# A nanobody against a periplasmic mercury ion-binding protein

## The starting design and how it sat

The target was the periplasmic mercury ion-binding protein from Psychromonas, and the binder was a 123-residue nanobody (VHH). Every structure and binding outcome described here was computed, not measured.

Target sequence: MKKIFIILSLLMMANISLAAEQTVSLNVPTMTCPVCPFTVEKALKGVDGVISADVSFVGKMAKVTFDDQKITAAALTAATKNAGYPSTLKN

Starting design: QVQLVESGGGLVQAGGSLRLSCAASGRTYKLTATGWFRQAPGKERESVAAIQLKVKPSHYADSVKGRFTISRDNSKNTVYLQMNSLKPEDTAVYYCAADARDEDDSEDSEFYWGQGTQVTVSS

The predicted pose of the binder on its target:
């Protein structure tokens, strides 16, 4: 009885872990001004479920890590589009 | 054409301060936005700070927030980067960049880079 409860608890802990984060790259070709990368960063970080956003002005890209149990990559491209910076998912 | 000239770089010990200046010269152009970028050896040029010259908020990379301040002197057509609590990780060539609009041509702005100024932070 007690050994069965311990095994069951360990299995439940294992189910909680680690598969929640994904990282994707967005192509954001309209980032052409000194302020643009900060506007894109703010739009991405404003999405609930985004953990980090690294925006490259030179590369015209954003690298976004997010909780894939809360959002999908579509929420990211929608956020940049709504901020005036349409983006596409890089392969 | 607009020329952007950075100054104020140099060698400083960790914890020290520097103030970079970006002066615009050339024909009468209206700067609309100015930013600072940096490039460490072997790394991509990255955004540090930016300011829209007619609109209020300044913007900063997370790695410099609370330590760096971008500001403008309208009377001198000059933008500054005040760099406090400097770290060895701040060592880079710092570039000024700007959007500028020709006063006689109201169409599009053009993007300009400065030549860069070296900042070296020793431990």
């Amino acid at each position: 009885m007690k050994k069965i409860f311990i095994i069951l608890s360990l299995l439940m802990m294992a189910n909680i872990s680690l598969a929640a984060e994904q990282t994707v790259s967005l192509n954001v070709p309209t980032m052409t001004c000194p302020v643009c990368p900060f506007t894109v960063e703010k739009a991405l970080k404003g999405v609930d479920g985004v953990i980090s956003a690294d925006v490259s002005f030179v590369g015209k890209m954003a690298k976004v890590t997010f909780d894939d149990q809360k959002i999908t990559a579509a929420a990211l491209t929608a956020a940049t589009k709504n901020a005036g910076y349409p983006s596409t998912l890089k392969n | 054409q607009v020329q952007l000239v950075e100054s104020g770089g140099g060698l400083v010990q960790a914890g020290g301060s520097l103030r970079l200046s970006c002066a615009a010269s050339g024909r009468t152009y209206k700067l609309t936005a100015t930013g600072w970028f940096r490039q460490a050896p072997g790394k991509e040029r990255e955004s540090v700070a930016a300011i829209q010259l007619k609109v209020k908020p300044s913007h900063y990379a997370d790695s410099v927030k609370g330590r760096f301040t971008i500001s403008r002197d309208n009377s001198k057509n000059t933008v500054y980067l005040q760099m406090n609590s400097l770290k060895p990780e701040d060592t880079a060539v710092y570039y000024c960049a700007a959007d500028a609009r020709d006063e006689d041509d109201s169409e599009d702005s053009e993007f300009y880079w400065g030549q860069g100024t070296q900042v070296t932070v020793s431990s």

Residues are numbered sequentially along each chain, without an antibody numbering scheme. The chains share residue numbers, so target residues are always labelled as such, and all others belong to the binder.

The nanobody used both its CDRs and its framework to cover a largely nonpolar patch made of target C33, P34, V35, F38 and F57. A33 in CDR1 rested on target P34. In CDR2, A50 lay against target P34, V35 and F38, and H59 against target V35 and F38. F111 in CDR3 covered target C33, P34 and F57.

From the framework, F37 met target P34 and F57, W113 met target F57, and S47 met target F38. E44 made hydrogen bonds to target S56 and the backbone of target G59. D62 formed a salt bridge with target K45, while also lying near the like charge of target E41.

## The CDRs around target C33 and P34

Trial 1 paired A33S in CDR1 with F111Y in CDR3, and predicted binding was essentially unchanged. Where A33 had rested on target P34, the serine only brushed target C33, P34 and V35. The tyrosine kept target F57 but lost the phenylalanine's hold on target C33 and P34, while D99 settled against target P34. Each substitution added a hydroxyl, and their separate effects could not be read from this pair. The starting design remained the running best.

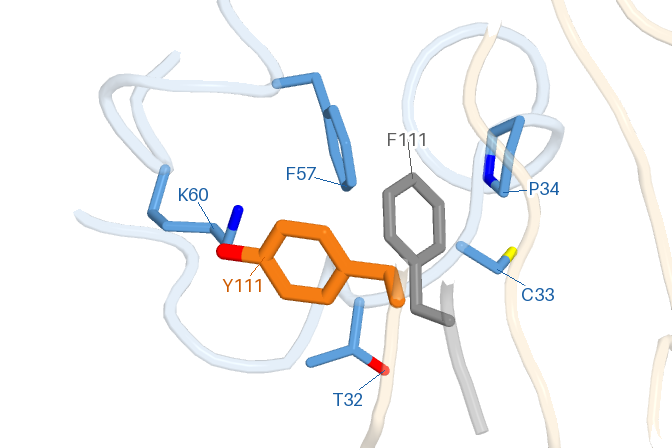
F111Y near target T32, C33, P34 and F57, with the old side chain in gray, the new one in orange and target residues in blue. In every panel, a dashed line is a polar contact in that particular model; the text follows the consensus of the predictions, so the two can differ.

Trial 2 made A50Y in CDR2, which was predicted to weaken binding greatly. The alanine's methyl group had fitted against target P34, V35 and F38, whereas the tyrosine variant could not be placed on the target with confidence. There was probably no room for an aromatic ring at so enclosed a position, and A50 stayed.

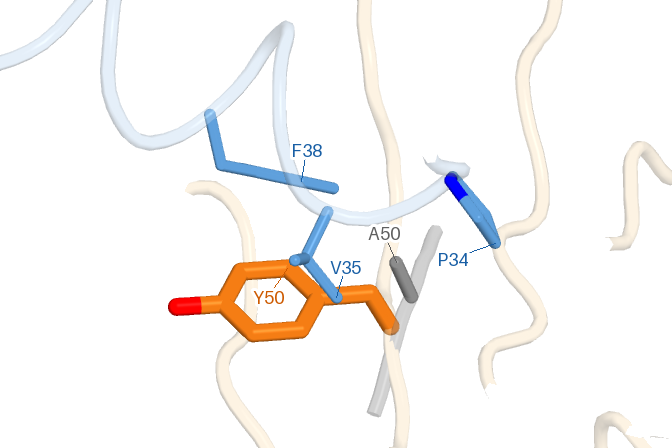
A50Y beside target P34, V35 and F38.

With F111T in CDR3, trial 3, the modelled interaction got weaker. The threonine made a hydrogen bond to the backbone of target T32 but gave up the ring's contacts with target C33, P34 and F57. A33 also came away from target P34. The new polar contact apparently did not repay the loss of broad nonpolar cover, so F111 was retained.

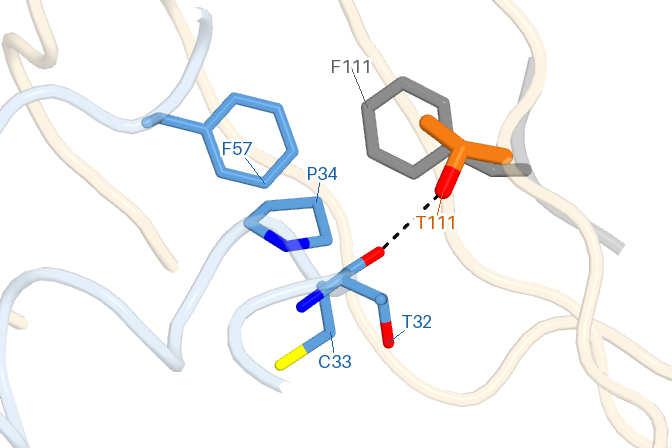
F111T with target T32, C33, P34 and F57.

Trial 4 combined G35D in CDR1 with D99S in CDR3, and the variant was expected to be a much weaker binder. G35 had just grazed target P34, and D99 had grazed target T32, C33 and P34. After the change there was no reliable pose to inspect. A carboxylate in place of glycine could have crowded the proline and been poorly solvated there, although the pair did not isolate that effect. Neither substitution was carried forward.

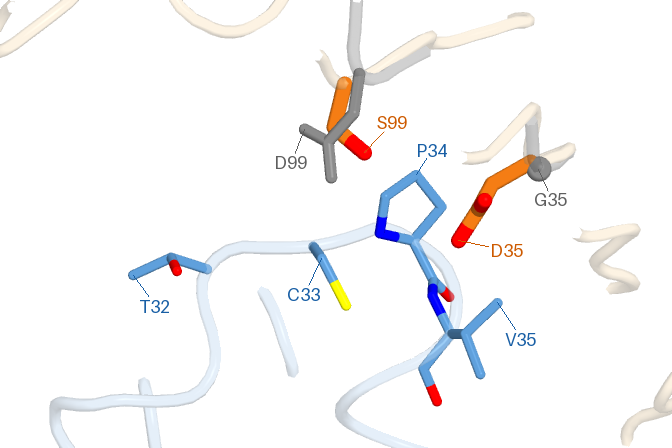
G35D and D99S near target T32, C33, P34 and V35, with the variant laid onto the earlier design's pose.

Trial 5 tested A33S alone in CDR1, and it was predicted to improve binding. As in trial 1, the alanine's contact with target P34 gave way to light touches on target C33, P34 and V35. These contacts did not clearly explain the gain, though serine offers some polarity for very little added bulk. The result suggested that F111Y had cancelled a benefit in trial 1. The A33S design became the running best.

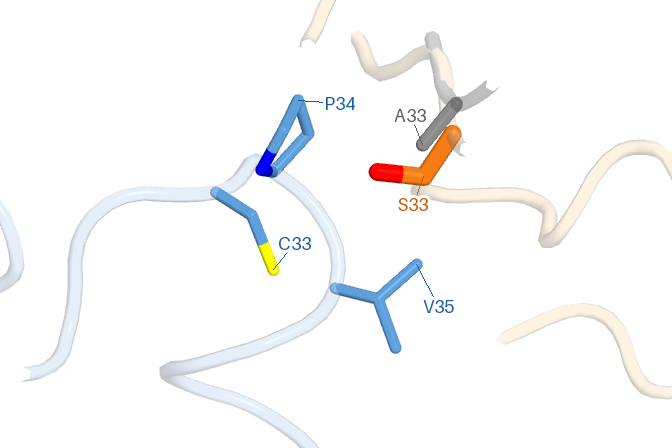
A33S next to target C33, P34 and V35.

## CDR2 and its surroundings near target V35

Trial 6 introduced Q52E in CDR2 and was predicted to stabilize the complex. The glutamine had only skimmed target V35, and the glutamate lay more firmly against it. The two side chains are nearly the same size, and no salt bridge appeared, so closer contact through the methylene groups was one plausible explanation. Q52E joined A33S in the running best.

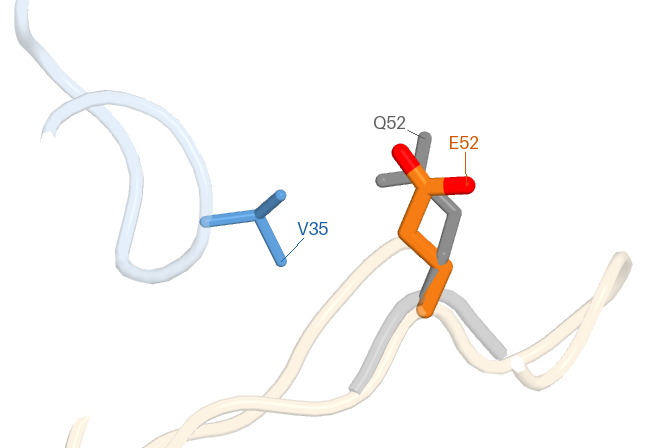
Q52E beside target V35.

In trial 7, V55G in CDR2 was predicted to impair binding severely. Neither the valine nor the glycine made any lasting contact with the target, so direct contacts did not account for the result. Valine restricts the backbone far more than glycine does, and it may have helped hold CDR2 in shape. The running best kept V55.

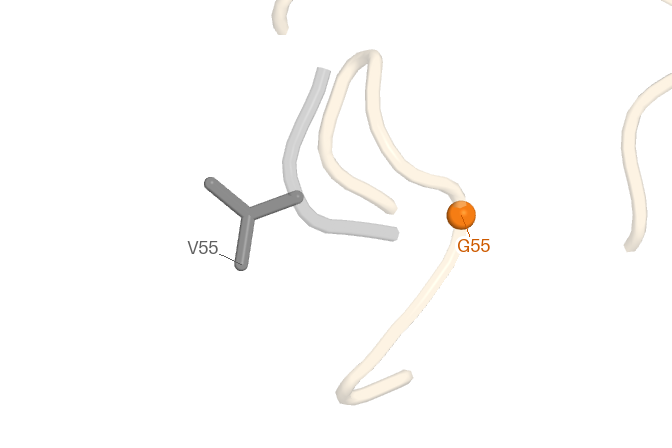
V55G, with the old binder laid onto the new pose and no target residue close enough to be drawn.

Trial 8 made H59V, also in CDR2, and the modelled interaction became far weaker. The histidine had spanned target V35 and F38, but the shorter valine reached only target F38. Over in CDR3, both F111 and D99, which by then lay against target C33, lost their contact with that cysteine. The reach of the flat ring seemed to matter more than extra hydrophobicity, perhaps because it helped seat the whole binder. H59 was kept.

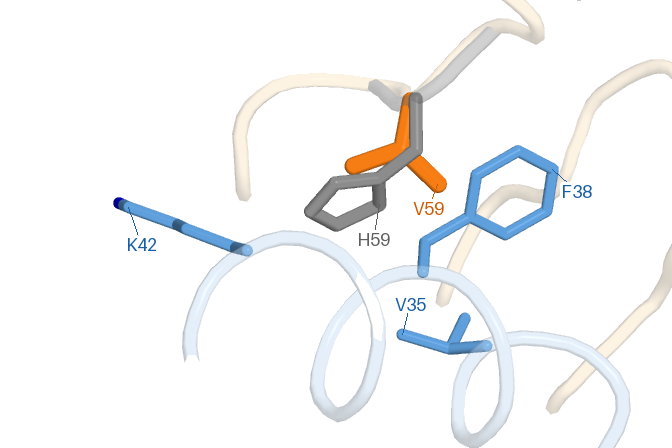
H59V with target V35, F38 and K42.

Trial 9 brought together K56G in CDR2 and D99S in CDR3, giving what was expected to be a stronger binder. Position 56 had no persistent target contact before or after, and S99 lay against target C33 just as D99 had. Removing a charge beside the cysteine may have helped, as may extra freedom in CDR2, but neither substitution could be credited alone. The presence of D99S here did point to G35D as the likelier problem in trial 4. Both K56G and D99S entered the running best.

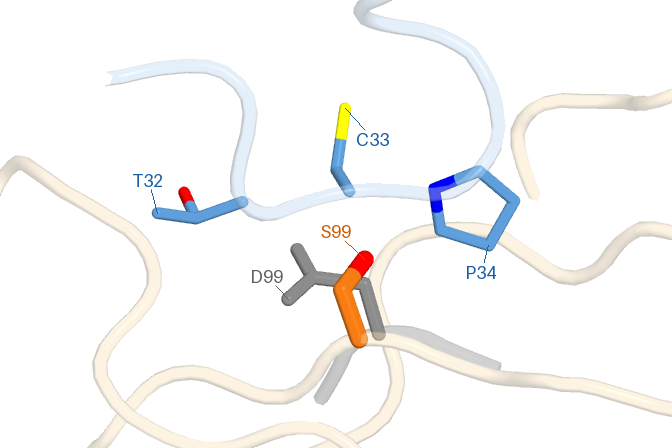
D99S near target T32, C33 and P34.

## CDR1 and its neighbours over target P34

Trial 10, S33V in CDR1 with I51T in CDR2, was predicted to weaken binding. The valine pressed on target P34 and V35, which the serine had touched only lightly, while position 51 remained at the fringe of target V35. Closer contact thus brought no predicted benefit. The branched valine may have been too bulky, or the threonine may have disturbed the packing that supports CDR2. Both were dropped.

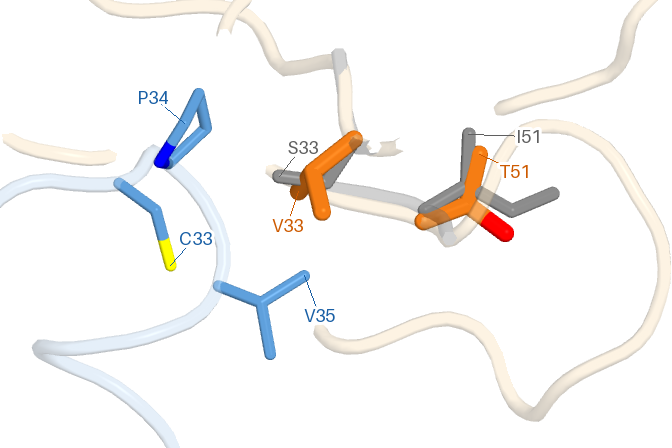
S33V and I51T with target C33, P34 and V35.

Trial 11 placed T34D in CDR1 and left the modelled interaction about as strong as before. Threonine and aspartate alike made only glancing contact with target P34. That a charge was tolerated suggested that this side chain pointed away from the nonpolar patch. The running best did not change.

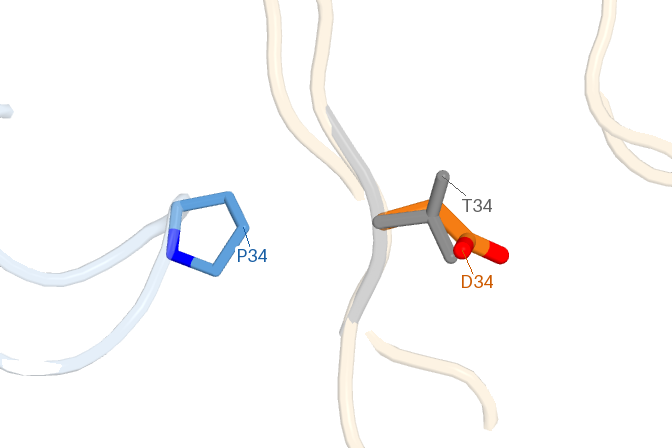
T34D near target P34.

In trial 12, S33I in CDR1 and S99V in CDR3 were together predicted to destabilize the complex heavily. S33 had brushed target C33, P34 and V35, and S99 had rested on target C33, but the variant had no dependable pose. Two larger, branched side chains probably overfilled the space around these target residues, although the blame could not be divided between them. Both serines stayed.

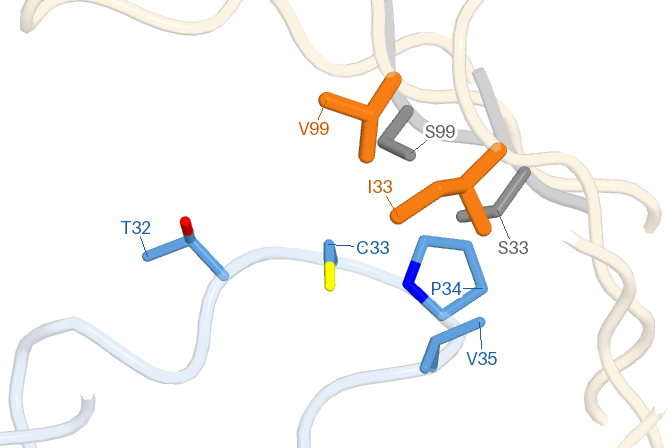
S33I and S99V with target T32, C33, P34 and V35.

Trial 13 tried T34V in CDR1, with no appreciable change in predicted binding. Valine has much the same shape as threonine but lacks the hydroxyl, and it likewise only grazed target P34. Together with T34D, this implied that polarity mattered little at this position. T34 remained in the running best.

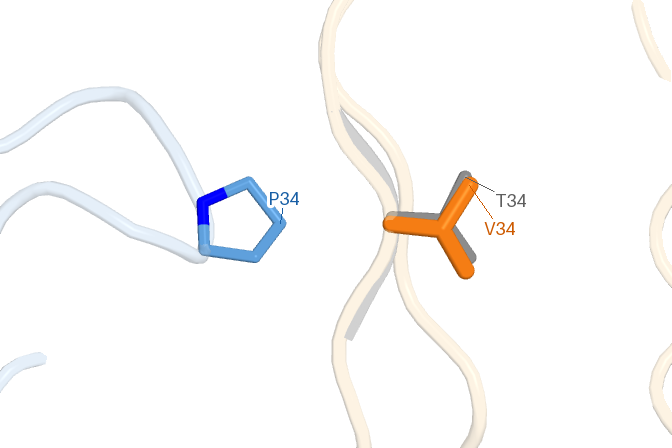
T34V near target P34.

## CDR1 and CDR2 along target P34, V35 and F38

Trial 14 combined A50V and H59G in CDR2, and the result was expected to be a far weaker binder. A50 had contacted target P34, V35 and F38, and H59 had covered target V35 and F38. No trustworthy pose emerged for the variant. It added bulk where tyrosine had fared badly and removed the ring that valine had failed to replace, so either substitution could have been responsible. Neither was kept.

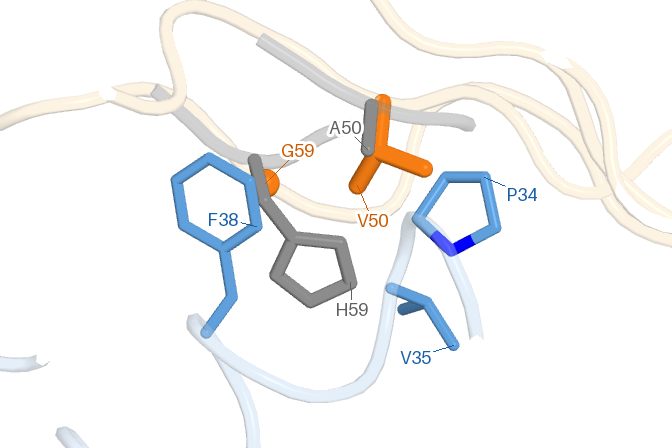
A50V and H59G beside target P34, V35 and F38.

Trial 15 made S33W in CDR1, and the modelled interaction got much weaker. The tryptophan lay against target C33, P34 and V35, all of which the serine had merely brushed. Accommodating the indole may have strained CDR1 or shifted the rest of the interface out of its best fit. This single substitution supported the size limit hinted at by the valine and isoleucine variants, and S33 stayed.

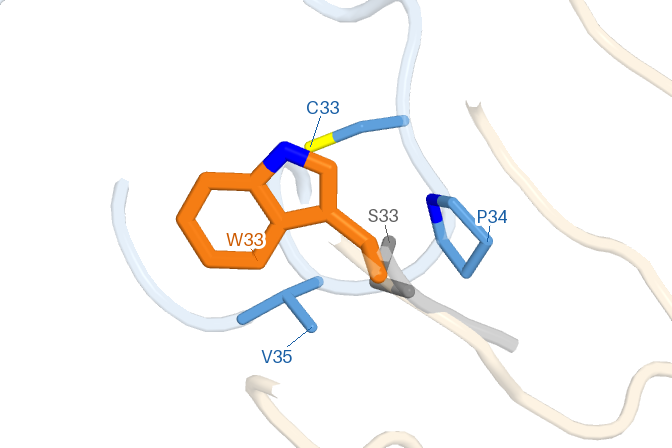
S33W with target C33, P34 and V35.

Trial 16 paired S33A with T34Q in CDR1 and was predicted neither to strengthen nor to weaken binding. The alanine kept light contact with target P34 and V35 but not target C33, and the glutamine grazed target P34 as threonine had. Elsewhere, S109 gained a hydrogen bond to target T32, and E52, which had eased away from target V35, closed on it again. These gains may have offset the loss of the serine, or its advantage may have faded in this background. The running best stood.

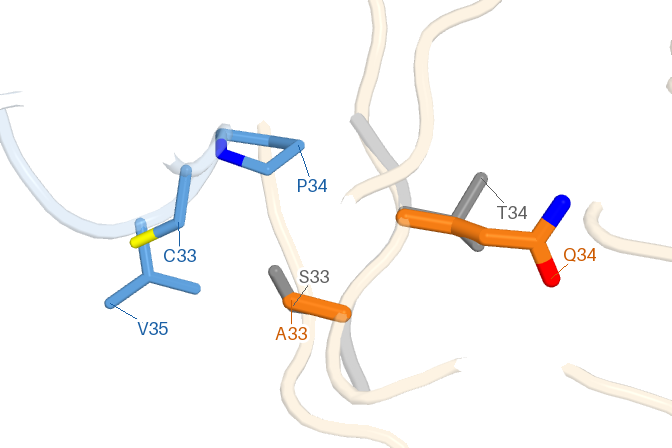
S33A and T34Q near target C33, P34 and V35.

Trial 17, G35N in CDR1 with E52D in CDR2, was predicted to impair binding greatly. G35 had been in light contact with target P34, and E52 with target V35, but the variant could not be confidently positioned. As with G35D, a side chain at position 35 may simply not have fitted. Shortening the glutamate could also have contributed, and neither substitution was adopted.

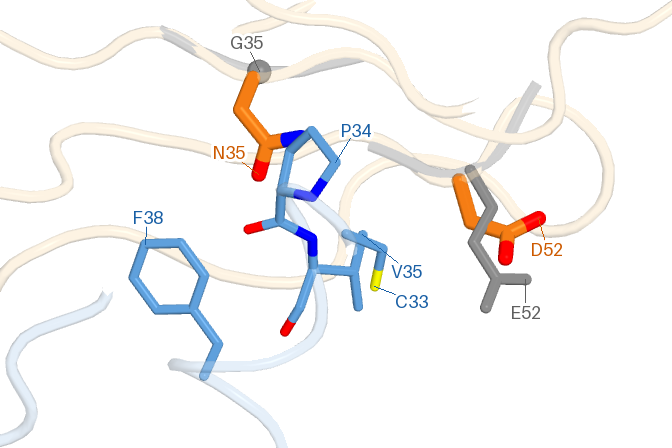
G35N and E52D near target C33, P34, V35 and F38, with the variant laid onto the earlier design's pose.

## The resulting complex

The best design overall came from trial 9 and carried A33S, Q52E, K56G and D99S. It was expected to be a much stronger binder than the starting design, and its interface was modelled with confidence.

Final design: QVQLVESGGGLVQAGGSLRLSCAASGRTYKLTSTGWFRQAPGKERESVAAIELKVGPSHYADSVKGRFTISRDNSKNTVYLQMNSLKPEDTAVYYCAASARDEDDSEDSEFYWGQGTQVTVSS

Most of the original contacts persisted. S99 lay against target C33, and F111 now also reached target T32. E44 kept its hydrogen bond to target S56 but not the one to target G59, and both E44 and R45 rested on target V58.

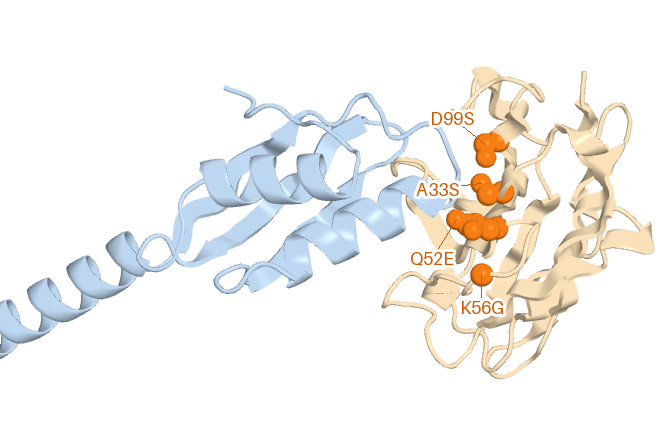
The whole final complex, with the target in pale blue, the binder in pale orange and side chains that differ from the start as orange spheres.

## What this target wants from a binder

The predictions favored rings over the target's nonpolar patch: phenylalanine at 111 across target C33, P34 and F57, and histidine at 59 across target V35 and F38. The framework residues F37, S47 and W113 completed that cover, with polar contacts from E44 and D62, though none of these was varied.

Close to target C33 and P34, the predictions favored small residues: serine or alanine at 33, glycine at 35, alanine at 50 and serine at 99. The evidence for 35 and 99 came only from paired substitutions. Glutamate was preferred to glutamine at 52, and position 34 accepted charged, polar and nonpolar side chains. Away from the target, valine was favored over glycine at 55, while glycine at 56 was part of a favorable pair.

The changes to avoid, on these predictions, were added bulk at 33, 35 or 50, loss of the rings at 59 or 111, and glycine at 55. Extra contacts alone were a poor guide, since the larger side chains that touched more of the target from position 33 came with weaker predicted binding.